Designing an antibody Fv against a Flavobacterium lipocalin-like protein

The target, a lipocalin-like domain-containing protein from Flavobacterium: MKKTALLFSLFLLLSSCSTTNKIGSAENALNGKWNWVSSSGGFIGKTITPASENKKTILEISNSTIKKYENGNLIFESKYAIKEEPSIYGNERKMILFENDMPKQSFEVKDNKLYLSEECNDCYQSEYVRLK

The starting antibody Fv: VH: EVKLVESGGGLVKPGGSLKLSCAASGFNSLFWRMSWIRQTPEKRLEWVATIMQDGLGTYYPDSVKGRFTISKDNARNTLYLQMSSLRSGDTALYYCTRMDYEEGGLDVWGQGTTVTVSS VL: DVLMTQTPLSLPVSLGDQASISCRSSQSLLNKNGNNILEWYLQKPGQSPKLLIYKASNRASGVPDRFSGSGSGTDFTLKISRVEAEDLGVYYCFQSNHLPLTFGSGTKLEIK

Folding the sequences together gives this model.
Amino acid sequence: MKKTALLFSLFLLLSSCSTTNKIGSAENALNGKWNWVSSSGGFIGKTITPASENKKTILEISNSTIKKYENGNLIFESKYAIKEEPSIYGNERKMILFENDMPKQSFEVKDNKLYLSEECNDCYQSEYVRLK
Amino acid sequence: EVKLVESGGGLVKPGGSLKLSCAASGFNSLFWRMSWIRQTPEKRLEWVATIMQDGLGTYYPDSVKGRFTISKDNARNTLYLQMSSLRSGDTALYYCTRMDYEEGGLDVWGQGTTVTVSS
Amino acid sequence: DVLMTQTPLSLPVSLGDQASISCRSSQSLLNKNGNNILEWYLQKPGQSPKLLIYKASNRASGVPDRFSGSGSGTDFTLKISRVEAEDLGVYYCFQSNHLPLTFGSGTKLEIK
């Protein structure tokens, strides 16, 4: 009983550590300021940009919190968590899960780019570039 | 509880303008696709407008394109339909609807607000 | 525009009967992922429409299993295995696969 309980505790610690490192690495990559470059989707698959919409969007991500600014105005703020889940686009993806009502978004950070995908049909997939 | 409540309907003459409002509660409408659907006196359902999450994309049928504008006010959690150059064919009960996030079905409807266009 | 043709326009039934409503589209509603983007709505007297079926055959939350949808491409059917009084009203099919989004003309389910 004691030996079995110790093995279960060690297994849980190893699993927790591995998961925490993976989530922590993804959160570190996501941290920073991001400038909106483009979004593609909608019913006609059109690409929209800051120029086409006359709109500048900045994401500020830190302390497990995402803030979204449009033309300098804060329009959205929520705490978030990261979890791998099955995606409507197939396979598992890293998801941003928001504390508010906002539905999850899948993401990928590669080099200085952040790709965000809405997990819905005919919705937007967006590209951001990291700001200094 | 998720609810949608429309207002702003009324009697208006041809060529007139009217702005409909739809108050959302129980969810943040910024994050959801939302639509206006109208029901004619003959009970036909007609799609009028859709606005995507965060307001970036708007879509209209040719019958209202250029005359109607769908918009959101994030601070008030409210959807709008600005109507101009109204015609007798625009007479209808106007519903505000929310689209199911993943699949896009109209899963929440308001009670509707009536617009009558008459000389 | 995608025309959505419903038959019949009026369907008188007795309580407990099976009911069947047809919806035909002028273009295929099959999307690139193999899903039929076709929905059914019920509008009960004095109420707003309510979603019953999505993707041609999936029941929305809270919809009784006596409702079933079938079909693919351009031909779709809604069946009610045993009609109850609360099922009376007007049924509409709807497609969101093509712009403009379009409804069928409606089928009124009513008591004989």

Binder residues are marked HC (heavy chain) or LC (light chain), and unmarked residues belong to the target. Numbering runs sequentially along each chain. All structures and binding effects here are computed estimates that have not been tested by experiment.

The site spans both loops and strands. At the start, CDR-H1 lies against F76, M102 and P103, while CDR-H2 meets I48, K68, E118 and Y124. CDR-H3 follows the loop from E119 to N121, and CDR-H2 and CDR-L3 share the ring of F43. Each step mutates the best design so far, called the reference, and is judged against it.

Step 1. What does HC Y101S, in CDR-H3, do?

Result: It is predicted to be advantageous and becomes the reference. The tyrosine lies against P103, E119 and C120, whereas serine keeps only the packing with P103. HC R33 now reaches C120, and HC M52 reaches G42 and C123. Removing the ring may let neighboring side chains settle closer, apparently outweighing the loss of the salt bridge from HC D54 to K68 and of some CDR-H3 hydrogen bonds to N121.

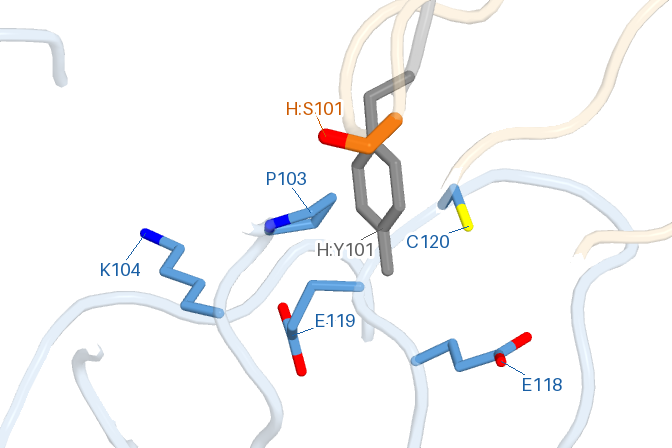
HC Y101S near P103, E119 and C120, with the old side chain gray, the new one orange and target residues blue. Throughout, dashed lines are the polar contacts of just the one model drawn; the discussion ignores those that don't recur across predictions.

Step 2. How does LC N35Y, in CDR-L1, fare?

Result: It comes out ahead in the prediction and is kept. The asparagine has no lasting contact with the target. Tyrosine reaches I88, resting against it and hydrogen bonding to its backbone, although HC R33 slips off C120. The longer aromatic side chain probably helps by extending the interface to another target loop.

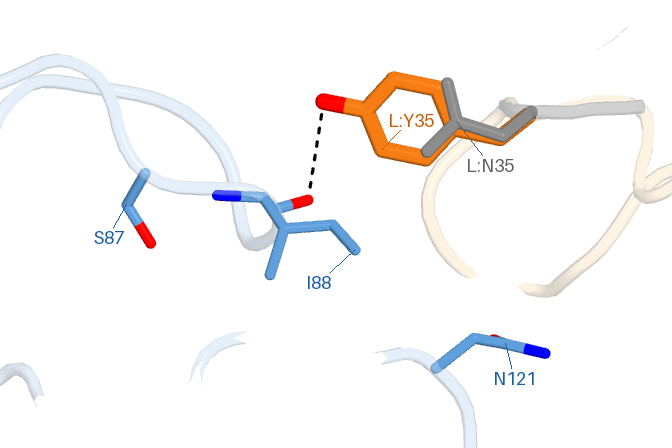
LC N35Y with target residues S87, I88 and N121.

Step 3. What follows from LC I37M, also in CDR-L1?

Result: The mutation is predicted to be severely damaging, so the reference stands. Both side chains touch N121, and the differences appear elsewhere. HC D54 approaches the similarly charged E70, while HC L30 leaves F76, HC M52 leaves C123, and HC L56 trades K55 for Y124. Replacing a branched side chain with a longer, flexible one may shift how the whole Fv sits.

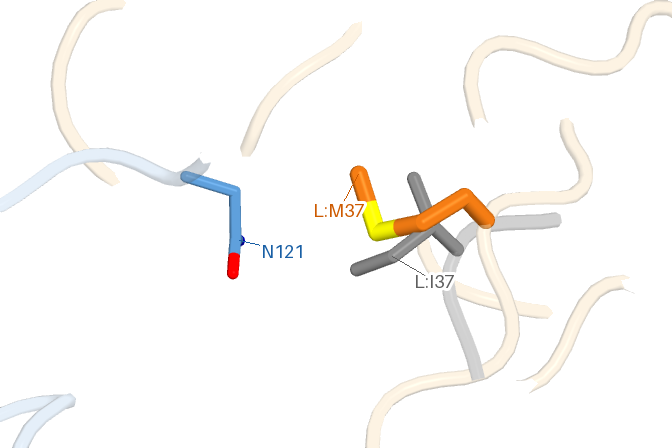
LC I37M beside target residue N121.

Step 4. What happens when CDR-H3 takes HC S101N, G104D and G105A together?

Result: The combination comes out ahead in the prediction, and all three mutations carry forward. HC N101 keeps P103 and packs against C120, where serine makes a backbone hydrogen bond. HC D104, replacing a glycine with no stable contact, lies against C120 and N121 and hydrogen bonds to the N121 backbone. HC position 105 holds no persistent contact as either residue.

The salt bridge from HC D54 to K68 also returns, and HC L56 meets Y124. A closer grip on C120 and N121 is a plausible reason for the gain, but this step cannot assign it to any one mutation.

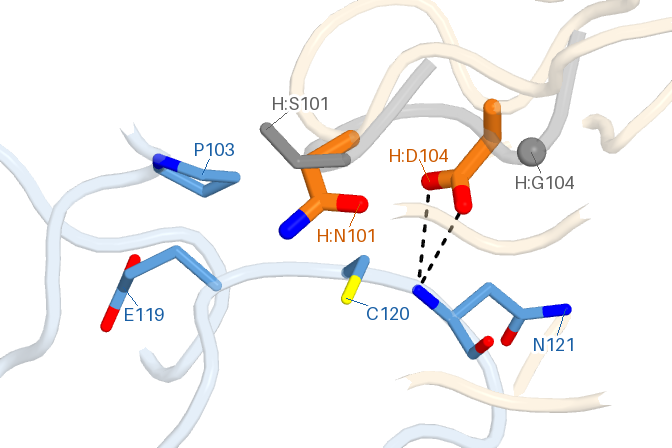
HC S101N and G104D with target residues P103, E119, C120 and N121.

Step 5. What is the effect of LC L101T, in CDR-L3?

Result: It is predicted to be damaging and is dropped. Threonine still touches F43, but it is shorter and more polar than leucine and probably covers the ring less well. Farther away, HC D54 loses its salt bridge to K68, and HC L56 loses its packing and hydrogen bond with Y124.

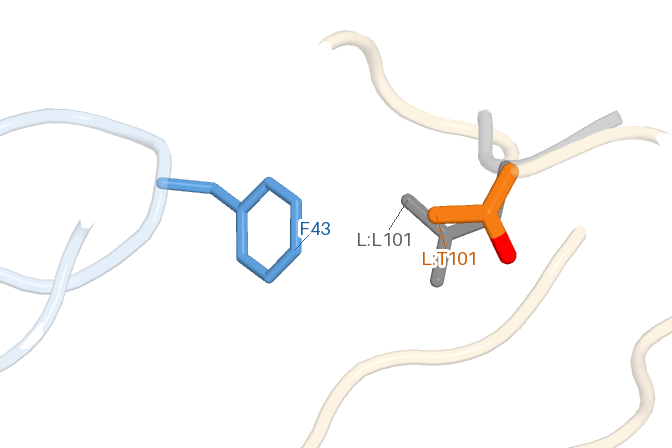
LC L101T beside target residue F43.

Step 6. How does LC I37M behave in the current reference?

Result: It comes out behind in the prediction, by less than in step 3, and isoleucine stays. Methionine again touches N121, but the surrounding contacts rearrange. HC D104 and LC N33 gain hydrogen bonds to N121, while LC N97 loses its bond and LC N31 its packing. With methionine trailing in both backgrounds, isoleucine's compact shape seems the better fit here.

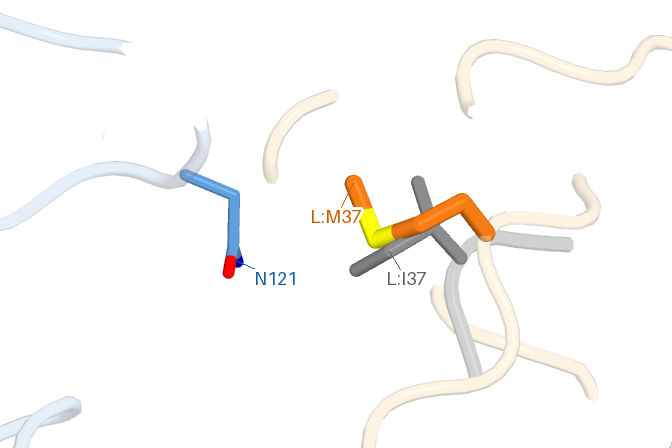
LC I37M next to target residue N121.

Step 7. What does HC W32Y, in CDR-H1, change?

Result: The swap is predicted to be damaging, and tryptophan is retained. Tryptophan rests against P103, whereas tyrosine only grazes D101. HC F31 picks up P103, but the links from HC D54 to K68 and from HC L56 to Y124 disappear. Proline rings pack well on aromatic faces, and the broader indole probably provides a surface that tyrosine cannot match here.

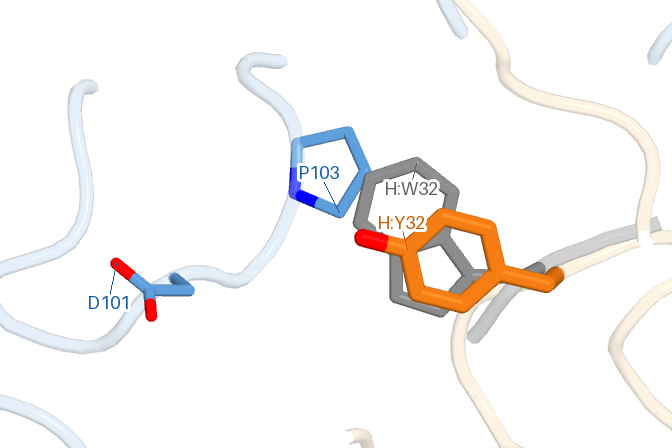
HC W32Y with target residues D101 and P103.

Step 8. How does HC D54E, in CDR-H2, compare?

Result: Glutamate is predicted to be advantageous and joins the reference. Both acids form a salt bridge with K68, but glutamate also comes near the negative charges of E70 and E118. Elsewhere, HC E102 gains packing against K104. The extra methylene may allow better geometry with K68, enough to offset the repulsion, though the contacts alone do not establish this.

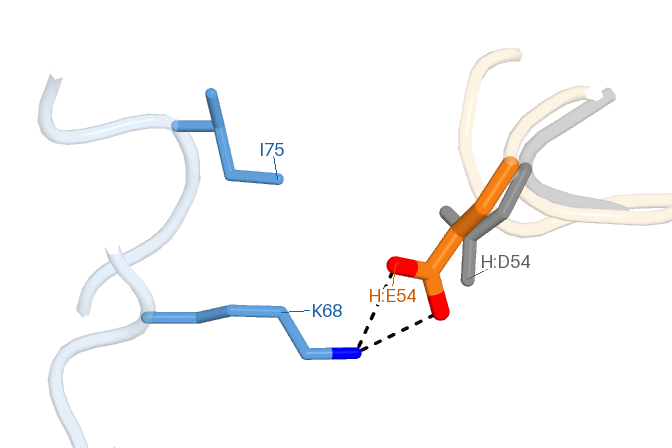
HC D54E with target residues K68 and I75.

Step 9. What comes of HC N101R, in CDR-H3?

Result: The design comes out behind in the prediction and is set aside. Arginine touches P103 and C120 just as asparagine does, and only the packing of HC E102 against K104 is lost, so the contacts explain little. Taken with tyrosine in step 1, the outcome suggests that large side chains fit this position poorly.

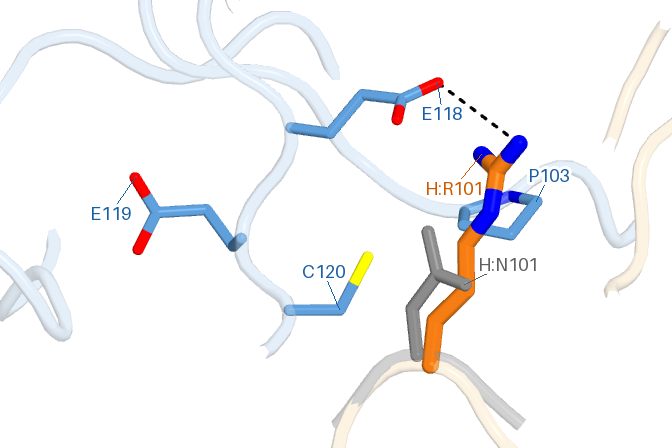
HC N101R with target residues P103, E118, E119 and C120.

Step 10. What does LC L99I, in CDR-L3, do?

Result: It is predicted to be tolerated, with no clear gain, so leucine stays. Either isomer packs against F43, which suggests that both supply the hydrophobic surface the ring needs. HC Y59 gains G42 and HC E102 loses its packing with K104. That loss also occurs in step 9, making it a doubtful explanation for the outcome there.

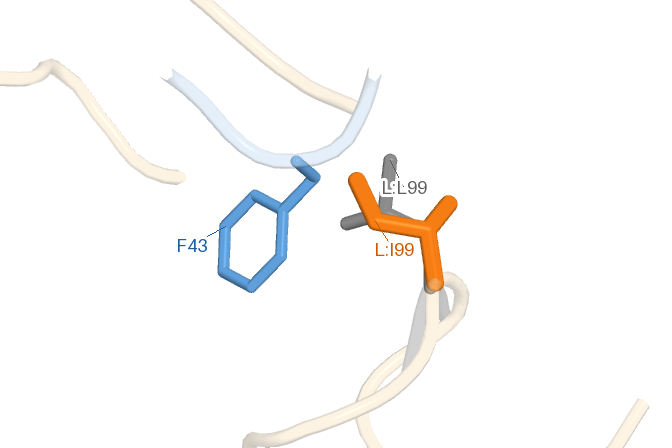
LC L99I beside target residue F43.

Step 11. What happens with HC N101S, which puts serine back in CDR-H3?

Result: The two designs come out about level in the prediction, and the reference keeps asparagine. Serine holds P103 and gives up packing against C120 at little apparent cost. This suggests that the gain in step 4 owes more to HC G104D, HC G105A or both than to the asparagine.

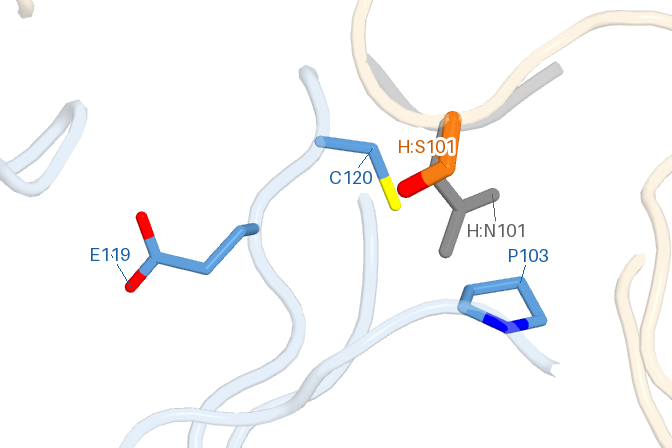
HC N101S with target residues P103, E119 and C120.

Step 12. How does HC N28L, in CDR-H1, fare?

Result: The mutation is predicted to be tolerated but is not adopted. Asparagine only brushes I75, and leucine finds no stable partner. The position appears to lie on the rim of the interface, where a hydrophobic side chain has little to bury itself against.

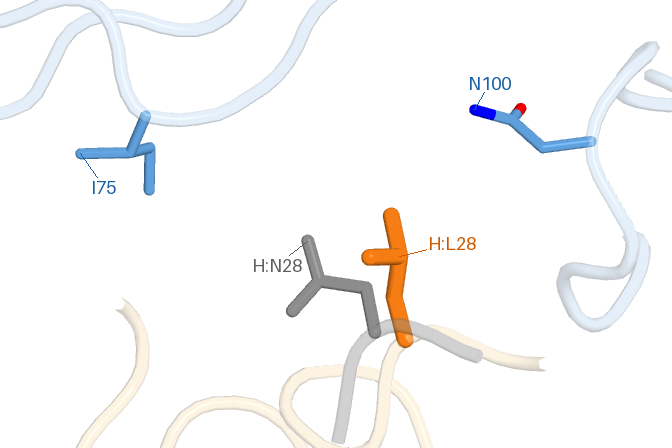
HC N28L with target residues I75 and N100.

Step 13. What is the effect of HC D104W, in CDR-H3?

Result: Tryptophan is predicted to be damaging, so aspartate remains. The indole keeps C120 and N121 and even reaches I88, but the hydrogen bond to the N121 backbone disappears, as does the one from LC N97 to N121. Added packing seems a poor trade for polar contacts around this target asparagine.

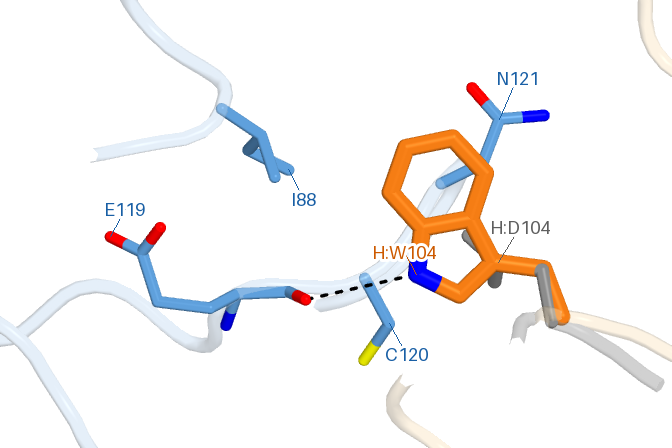
HC D104W with target residues I88, E119, C120 and N121.

Step 14. What happens when HC E54F, HC D104Y and LC I37G are combined across CDR-H2, CDR-H3 and CDR-L1?

Result: The design comes out far behind in the prediction, and none of the mutations is kept. The Fv cannot be placed reliably on the target, so its new contacts are unknown. The mutations remove the acid that pairs with K68, the aspartate that bonds to the N121 backbone and the isoleucine that rests against N121. Any of these losses could contribute, and their shares cannot be separated.

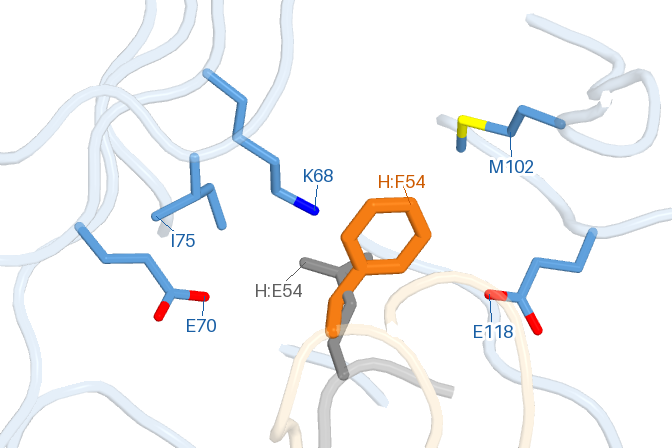
HC E54F with target residues K68, E70, I75, M102 and E118.

Step 15. What does HC F31P, in CDR-H1, change?

Result: Proline is predicted to be tolerated, leaving the reference as it is. Phenylalanine lies against F76 and M102, while proline meets M102 and P103. HC W32 also picks up M102, and HC E54 moves away from E118. These adjustments may make up for the lost aromatic contact with F76.

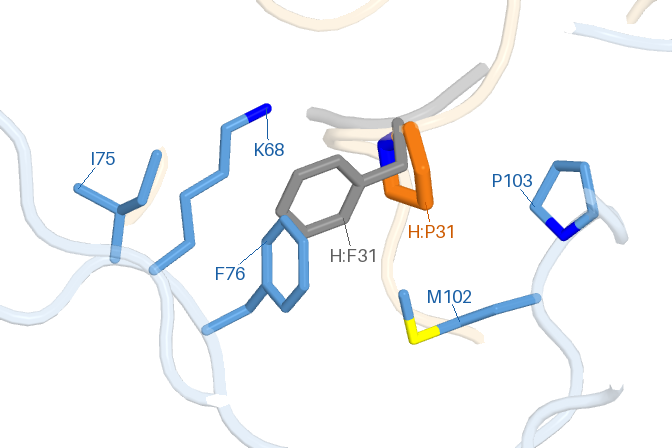
HC F31P with target residues including F76, M102 and P103.

The best design overall is the reference from step 8, which comes out far ahead of the start in the prediction. It carries HC D54E, Y101N, G104D and G105A, together with LC N35Y.

Its sequence: VH: EVKLVESGGGLVKPGGSLKLSCAASGFNSLFWRMSWIRQTPEKRLEWVATIMQEGLGTYYPDSVKGRFTISKDNARNTLYLQMSSLRSGDTALYYCTRMDNEEDALDVWGQGTTVTVSS VL: DVLMTQTPLSLPVSLGDQASISCRSSQSLLNKNGYNILEWYLQKPGQSPKLLIYKASNRASGVPDRFSGSGSGTDFTLKISRVEAEDLGVYYCFQSNHLPLTFGSGTKLEIK

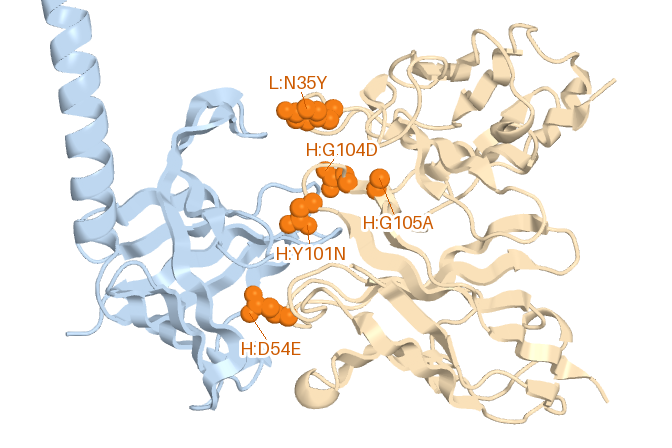
The final complex, with the target pale blue, the binder pale orange and side chains that differ from the start as orange spheres.

Against this target, the predictions favor small polar side chains along the C120 and N121 loop: serine or asparagine at HC 101, and aspartate at HC 104, introduced together with alanine at HC 105. HC R33, LC N31 and LC N97 add hydrogen bonds to N121, and LC I37 packs beside it. At HC 54, glutamate is preferred to aspartate as the partner for K68.

Around these polar contacts, the predictions favor tryptophan at HC 32 against P103, tyrosine at LC 35 against I88, and aliphatic cover for F43 from leucine at LC 101 and leucine or isoleucine at LC 99. HC 28 and HC 31 each accept the replacement tried. The predictions argue against bulky residues at HC 101 or HC 104, methionine at LC 37, the smaller tyrosine ring at HC 32 and a short polar side chain at LC 101.